# Mutations in a nanobody directed at a Flavobacteriaceae HMA domain

The starting design was a nanobody (VHH) modelled with its CDR2 and CDR3 loops against the strands and a short helical segment of an HMA domain-containing protein from Flavobacteriaceae. All structures and binding outcomes were computational estimates, and none was measured.

Target sequence: MKIHKLVFAVLLATSTLISCKSETQNTNEVLVQKEPNPKKIALAISGMTCEIGCAKTIQSKLSKMAGITNAKVIFTDSLGLVEYDANQISAKEIETFVNGIAGGDLYTVKEVKEVLEETPGK

Starting nanobody: QGQLVESGGGLVQPGGSLRLSCADAGDTFSNYIMAWYRQAPGKERELVARIALGDYTKYADFVKGRFTISRDNAKSTLYLQMNSLKPEDTAMYYCARRGLFSDEPDYWGQGTRVTVSA

Backbone model:
């Protein structure tokens, strides 16, 4: 009699916890294809008036975006250099992201150039 | 090898003006950072000005508003308007090209001489 009560209590507790666990297994985000589509863009970014922090902040935020494989921001040229997987993120999404940093009040992408230069040896 | 050809150098009096040009017959400038460098006798080559994507410009401190870099991408031509020239501006002036993802120029022109003297 008393053993059956304990078994029910344990089952009820575990069933509530199981509901939360099924949500944490969004690791199927790996449905992302294994075949990346690497591309490079250059961004002309106005508004970098804070030499020490501005370029570093933009670079750090870009580098954390899903689909971006490398980001470099060069203060002295007002230039963002972004390598990305076009199957995960688009050039437009990257531009929109930069325009929205700091609530959209600081930086403006004036131009986006797709870099078609191919490396000589594949 | 790029084929950057500078022109417009010459002899000018202090306070005078020159306009340097740099042309590339084989490529477009829109995919590059373009620059002017100079080298005085016995000195190292130094940046004068550069123009990047979006026509963002950067000038060496010694320019102090006297020079203006510009380009015409349709003509693949880079310019340096040089005003209020000083004897210290006497040098060979070089056009240089740098890829957007490169750290250093990959092509240099032959240079054009600028001499500022009374």
């Amino acid at each position: 009699m008393k053993i059956h009560k304990l078994v029910f209590a344990v089952l009820l507790a575990t069933s509530t916890l199981i509901s939360c666990k099924s949500e944490t297994q969004n690791t199927n985000e790996v449905l992302v294809q294994k075949e990346p589509n690497p591309k490079k863009i250059a961004l002309a970014i106005s508004g970098m008036t804070c030499e020490i922090g501005c370029a570093k902040t933009i670079q750090s935020k870009l580098s954390k975006m899903a689909g971006i494989t490398n980001a470099k921001v060069i203060f002295t040229d007002s230039l963002g250099l972004v390598e990305y997987d076009a199957n995960q993120i688009s050039a437009k999404e990257i531009e929109t992201f930069v325009n929205g940093i700091a609530g959209g009040d600081l930086y403006t992408v004036k131009e986006v150039k797709e870099v078609l230069e191919e490396t000589p040896g594949k | 090898q790029g084929q950057l050809v500078e022109s417009g150098g010459g002899l000018v009096q202090p306070g005078g003006s020159l306009r340097l040009s740099c042309a590339d017959a084989g490529d477009t400038f829109s995919n590059y950072i373009m620059a002017w460098y100079r080298q005085a006798p016995g000195k190292e080559r130094e940046l004068v000005a550069r123009i990047a994507l979006g026509d963002y410009t950067k000038y060496a401190d010694f320019v102090k508003g006297r020079f203006t870099i510009s380009r015409d991408n349709a003509k693949s031509t880079l310019y340096l308007q040089m005003n209020s020239l000083k004897p210290e501006d006497t040098a060979m002036y070089y056009c240089a090209r740098r890829g957007l993802f490169s750290d250093e120029p990959d092509y240099w022109g032959q240079g054009t001489r600028v001499t500022v003297s009374a």

Numbering ran sequentially along each chain, without an antibody scheme. Binder Leu53, Leu100 and Phe101 covered a largely nonpolar patch including target Ala42, Ala44, Leu79, Leu81 and Val115. Binder Arg50 and Arg98 formed salt bridges with target Asp77, as did binder Asp103 with target Lys72. Each design was made from, and compared with, the best binder so far, termed the baseline.

## Design 1: Lys58Arg, Arg98Gly, Leu100Thr

This triple mutant was predicted to bind far worse and could not be placed reliably. Binder Arg98 had paired with target Asp77, and binder Leu100 had rested against target Leu79, so lost charge and nonpolar surface may both have contributed.

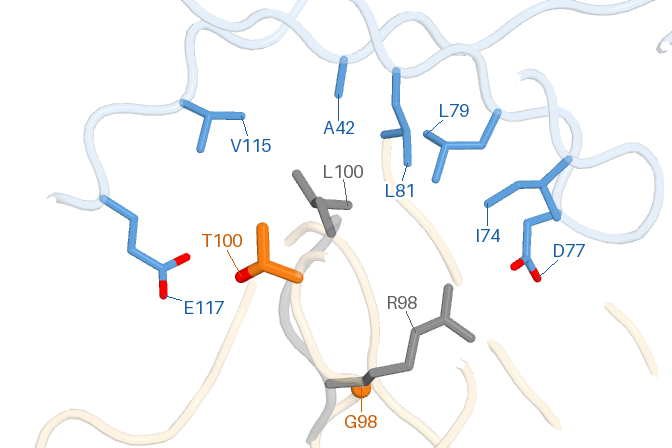
Leu100Thr and Arg98Gly are overlaid on the baseline pose near target Asp77 and Leu79, with old side chains gray, new ones orange and target residues blue. Dashes in these pictures mark polar contacts in a single prediction; the description keeps to bonds found in a majority of the models.

## Design 2: Ile33Thr, Tyr56Arg, Leu100Met

These mutations were predicted to destabilize the complex greatly. The original residues had lain beside target Asp77, Ser78 and Leu79, but without a dependable model of the mutant, the cause remained unclear.

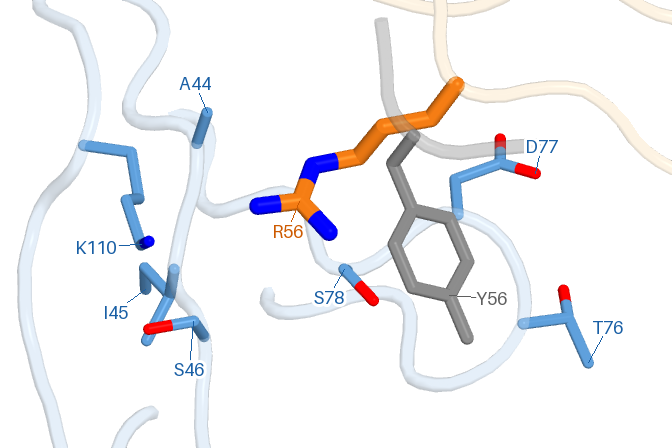
Tyr56Arg is shown near target Ser46 and Ser78.

## Design 3: Asn31Gln

Asn31Gln worsened predicted binding and left the binder's position uncertain. The asparagine had only grazed target Lys113, which did not explain the loss.

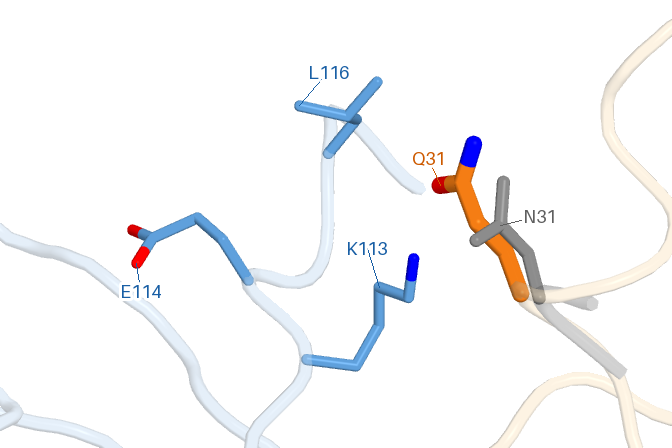
Asn31Gln is shown with target Lys113, Glu114 and Leu116.

## Design 4: Tyr56Leu, Leu100Met, Phe101Trp

Predicted binding was essentially unchanged, and the baseline stayed. Binder Leu56 reached beyond target Ser78 to Ala44, Ile45 and Ser46, and binder Met100 added target Ala42. The tryptophan kept the phenylalanine's partners. Broader contact thus brought no evident benefit.

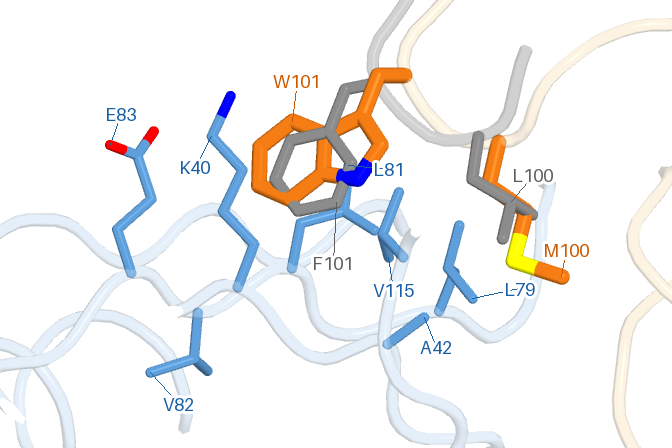
Phe101Trp and Leu100Met appear beside target Lys40, Leu79 and Leu81.

## Design 5: Tyr56Ser

The Tyr56Ser design was predicted to bind worse, with no well-defined placement. The tyrosine had leaned on target Ser78, and serine was probably too small to cover that surface.

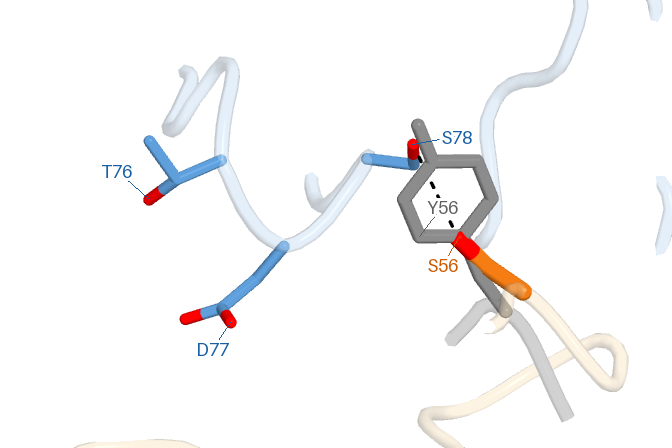
Tyr56Ser is shown with target Thr76, Asp77 and Ser78.

## Design 6: Gly54Ala, Gly99Tyr

Together, these mutations were predicted to stabilize the complex, and both entered the baseline. Binder Ala54 preserved a backbone hydrogen bond to target Glu111. Whereas binder Gly99 had lacked a consistent partner, the tyrosine lay along the target loop from Val115 to Glu118, hydrogen bonding to its backbone at Leu116 and Glu118. Either these contacts or the replacement of flexible glycines could have helped.

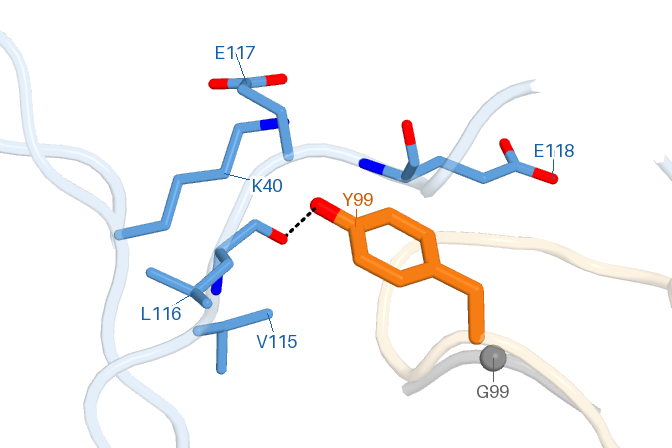
Gly99Tyr appears beside target Val115 through Glu118.

## Design 7: Leu53Phe, Tyr56Leu, Tyr99Glu

This combination was predicted to bind much worse. Binder Phe53 and Leu56 still met the target strands, but binder Glu99 lost the loop contacts, and binder Ala54 its hydrogen bond to target Glu111. Repulsion of the glutamate by target Glu117 and Glu118, or crowding by the phenylalanine, may have contributed.

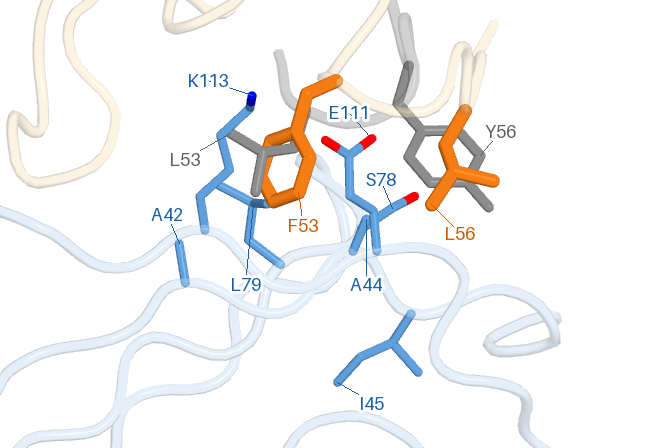
Leu53Phe and Tyr56Leu are shown near target Ala44, Ser78 and Glu111.

## Design 8: Tyr32Phe, Leu100Asn, Phe101Asn

Severe destabilization was predicted, and no reliable arrangement emerged. Binder Leu100 and Phe101 had covered target Leu79, Leu81 and Val115, a surface likely ill suited to polar asparagines. Binder Tyr32 had only brushed target Thr119.

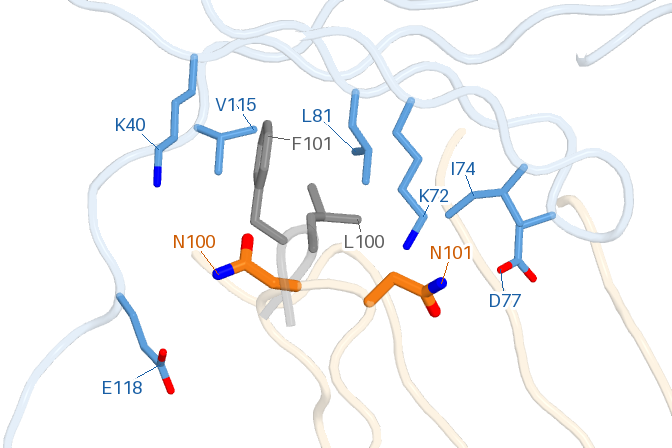
Phe101Asn and Leu100Asn are overlaid on the baseline pose near target Leu81 and Val115.

## Design 9: Arg50Ser, Tyr56Val, Tyr99Arg

This design was predicted to bind about as well as the baseline and was not retained. Binder Val56 kept only target Ser78, and binder Arg99 scarcely reached the target loop. The salt bridge from binder position 50 to target Asp77 disappeared, but binder Lys58 formed one instead, possibly compensating.

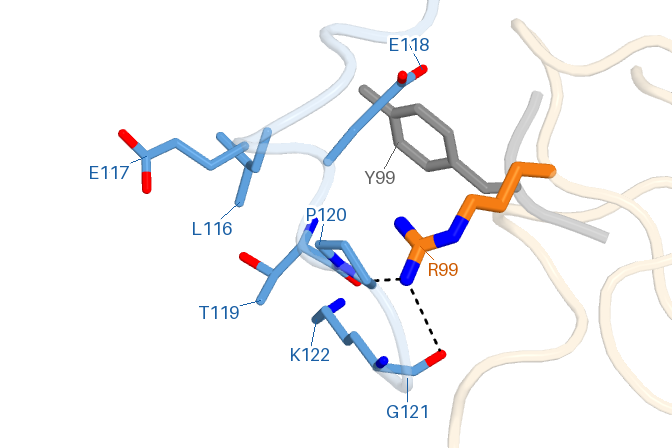
Tyr99Arg appears with target Leu116 through Lys122.

## Design 10: Arg98His

Arg98His was predicted to destabilize the complex. Histidine, shorter and mostly uncharged, did not maintain the salt bridge to target Asp77, a likely cause. Binder Arg50 also lost its hydrogen bond to target Thr76.

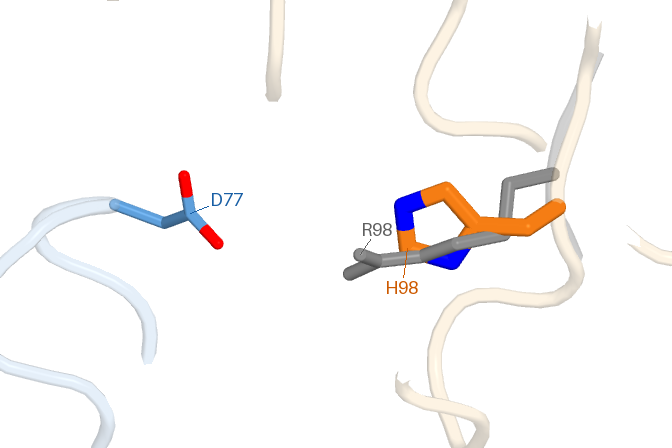
Arg98His is shown with target Asp77.

## Design 11: Asn31Gln

On this baseline, Asn31Gln made little difference to predicted binding and was not kept. Both amides only skimmed target Lys113, leaving the contrast with design 3 unexplained.

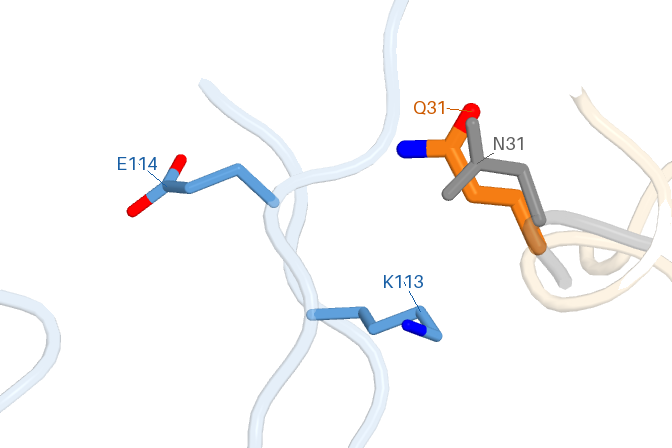
Asn31Gln appears beside target Lys113 and Glu114.

## Design 12: Arg50Tyr, Lys58Arg, Tyr99Trp

Worse binding was predicted for this set. Binder Tyr50 hydrogen bonded to target Asp77 but could not pair with its charge, and binder Arg58 met target Thr76 without supplying a replacement bridge. Binder Trp99 also lacked the tyrosine's hydrogen bonds to the target loop.

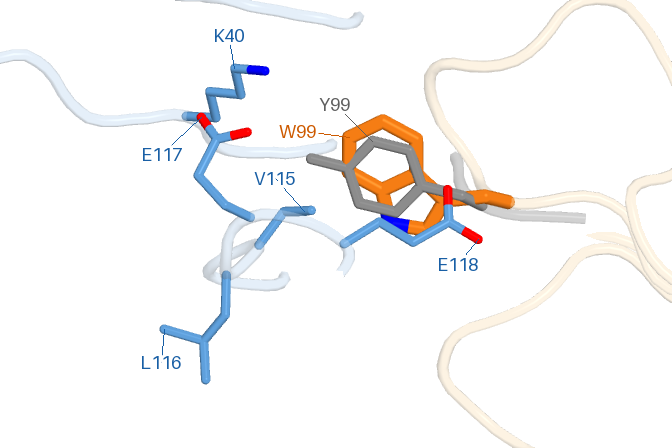
Tyr99Trp is shown near target Val115 and Glu118.

## Design 13: Lys58His

The Lys58His design was predicted to bind better and became the baseline. Histidine settled against target Thr76, which lysine had hardly reached, and binder Arg50 added packing against target Asp77. The compact ring may have fitted this helical segment better than a long, flexible chain.

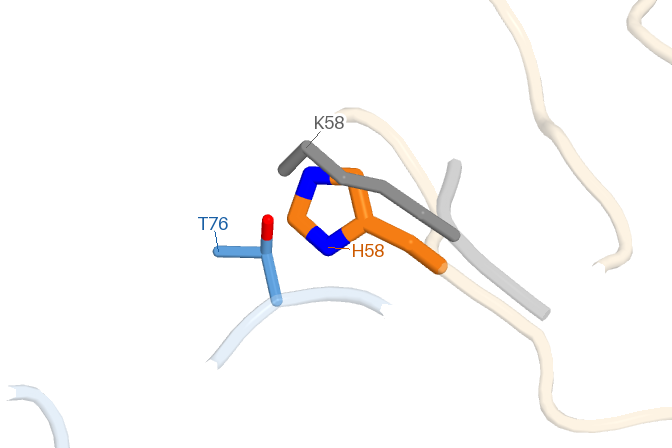
Lys58His is shown with target Thr76.

## Design 14: Thr57Leu, Tyr99Gly

The predicted effect of this pair was neutral, so the baseline stood. Binder position 57 remained marginal to target Thr76. Glycine gave up the tyrosine's loop contacts, while binder Leu100 gained target Ala42. The tyrosine therefore appeared less important than its contacts suggested.

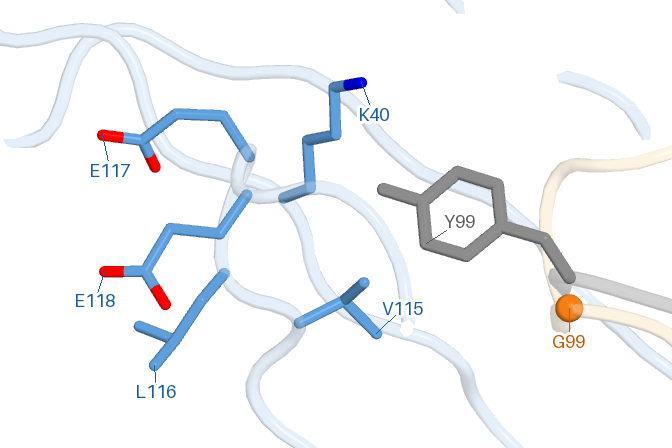
Tyr99Gly appears beside target Val115 through Glu118.

## Design 15: Arg50Val

Arg50Val alone was predicted to destabilize the complex strongly. Valine lost both the hydrogen bond to target Thr76 and the salt bridge to target Asp77. Unlike in design 9, the binder had no Lys58 to take over, which may explain the difference.

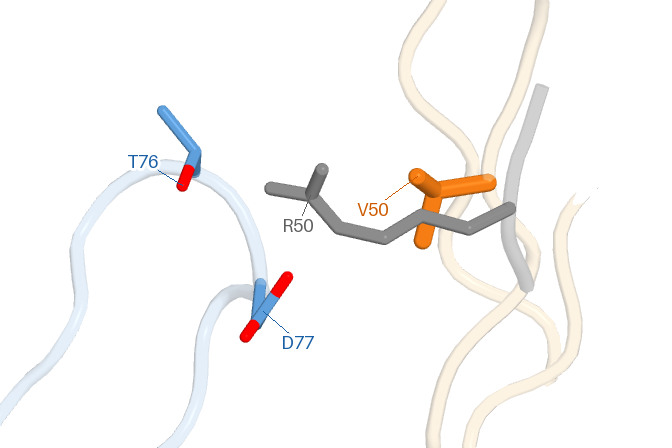
Arg50Val is shown with target Thr76 and Asp77.

## Design 16: Ser30Gly, Thr57Ser, Leu100Phe

Predicted binding improved, and all three mutations were carried forward. Where leucine had contacted only target Leu79, phenylalanine spanned target Ala42, Leu79, Leu81 and Val115. Binder positions 30 and 57 stayed peripheral. Fuller coverage of the nonpolar patch was a plausible explanation, although no design isolated it.

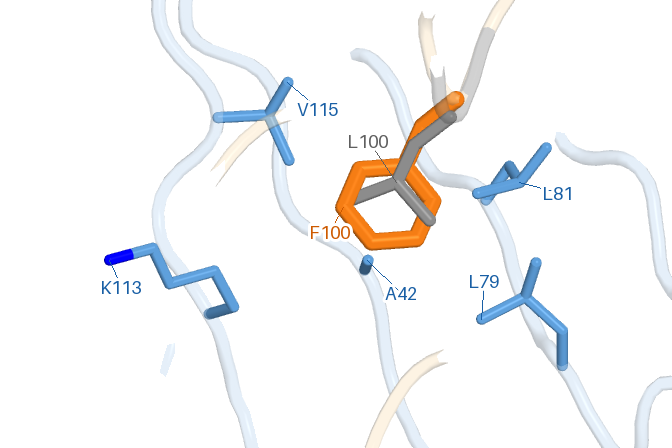
Leu100Phe appears among target Ala42, Leu79, Leu81 and Val115.

## Design 17: Ala54Leu

With Ala54Leu, the nanobody was predicted to bind far worse and had no dependable orientation. The alanine's backbone had hydrogen bonded to target Glu111, and such a close approach probably left no room for leucine.

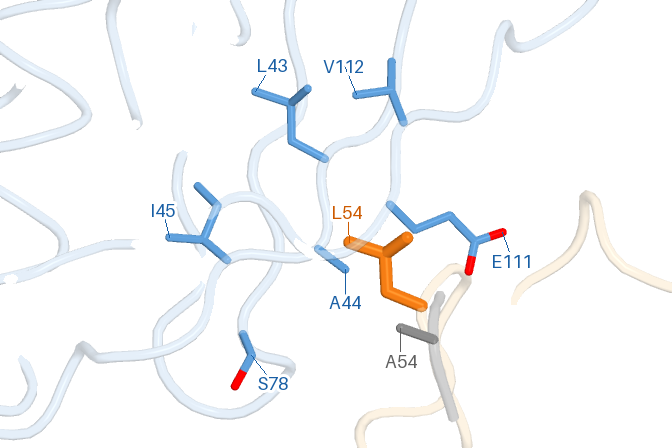
Ala54Leu is overlaid on the baseline pose near target Ala44 and Glu111.

## Design 18: Tyr32Leu, Ala52Tyr, Tyr56Ser

These changes were predicted to destabilize the complex severely, leaving its geometry unresolved. A bulky ring replaced binder Ala52 beside target Asp77, possibly causing crowding. The ring covering target Ala44, Ser46 and Ser78 was also removed, through the mutation already unfavorable in design 5.

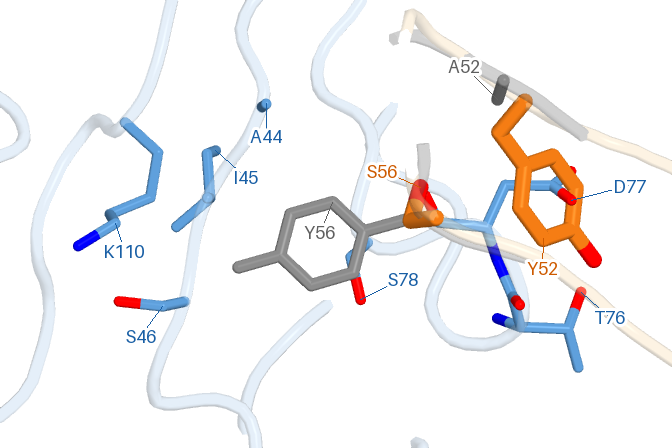
Tyr56Ser and Ala52Tyr are overlaid on the baseline pose near target Asp77 and Ser78.

## Design 19: Asn31Asp, Arg50Gln, Ser57Tyr

Much worse binding was predicted for this trio. Binder Asp31 exchanged contacts with target Leu116 for a salt bridge to target Lys113, and binder Tyr57 found no lasting partner. Binder Gln50 hydrogen bonded to target Thr76 and Asp77 but lacked arginine's charge, a plausible source of the loss.

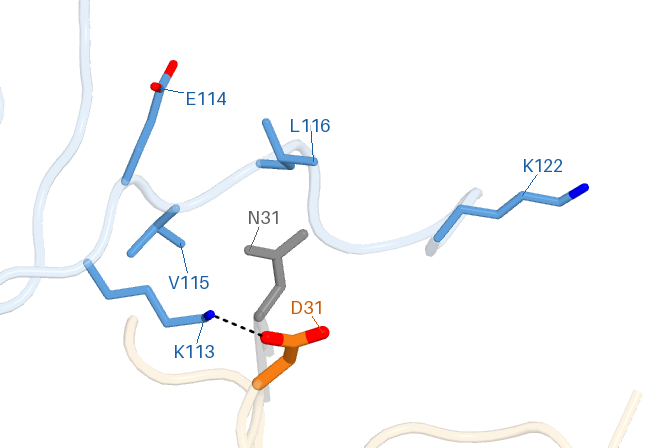
Asn31Asp is shown near target Lys113 and Leu116.

## The final design and the target's preferences

Design 16 was the best overall, carrying Ser30Gly, Gly54Ala, Thr57Ser, Lys58His, Gly99Tyr and Leu100Phe. It was predicted to bind far better than the starting design, with a confidently modelled interface.

Final nanobody: QGQLVESGGGLVQPGGSLRLSCADAGDTFGNYIMAWYRQAPGKERELVARIALADYSHYADFVKGRFTISRDNAKSTLYLQMNSLKPEDTAMYYCARRYFFSDEPDYWGQGTRVTVSA

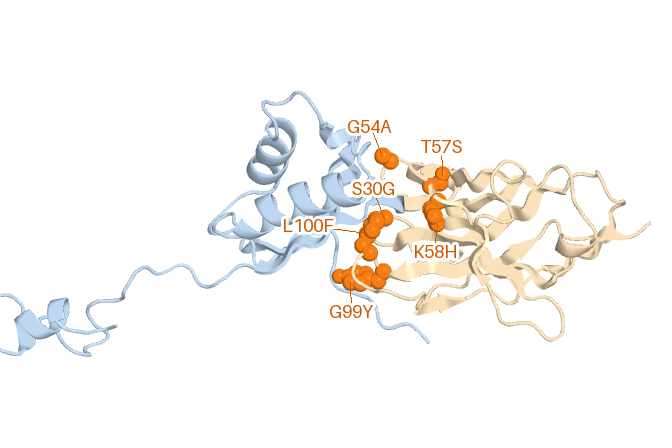
The final complex is shown with the target pale blue, the binder pale orange and side chains differing from the start as orange spheres.

The predictions favored nonpolar coverage of the target strands, supplied by binder Leu53, Phe100 and Phe101. Beside this core, they favored positive charge at target Asp77, from binder Arg50 and Arg98, and binder His58 against target Thr76. Binder Asp103 still paired with target Lys72 but was never varied.

Elsewhere on the binder, the models favored a small residue at position 54 and tyrosine at 56, where leucine and valine were tolerated in some combinations. Tyr99 reached the target's acidic loop but appeared replaceable. The predictions argued against bulk at binder position 54, serine at 56, and removing a salt bridge to target Asp77 without a substitute. On the weaker evidence of combined mutations, they also disfavored bulk at binder position 52, glutamate at 99, and small polar side chains at 100 and 101.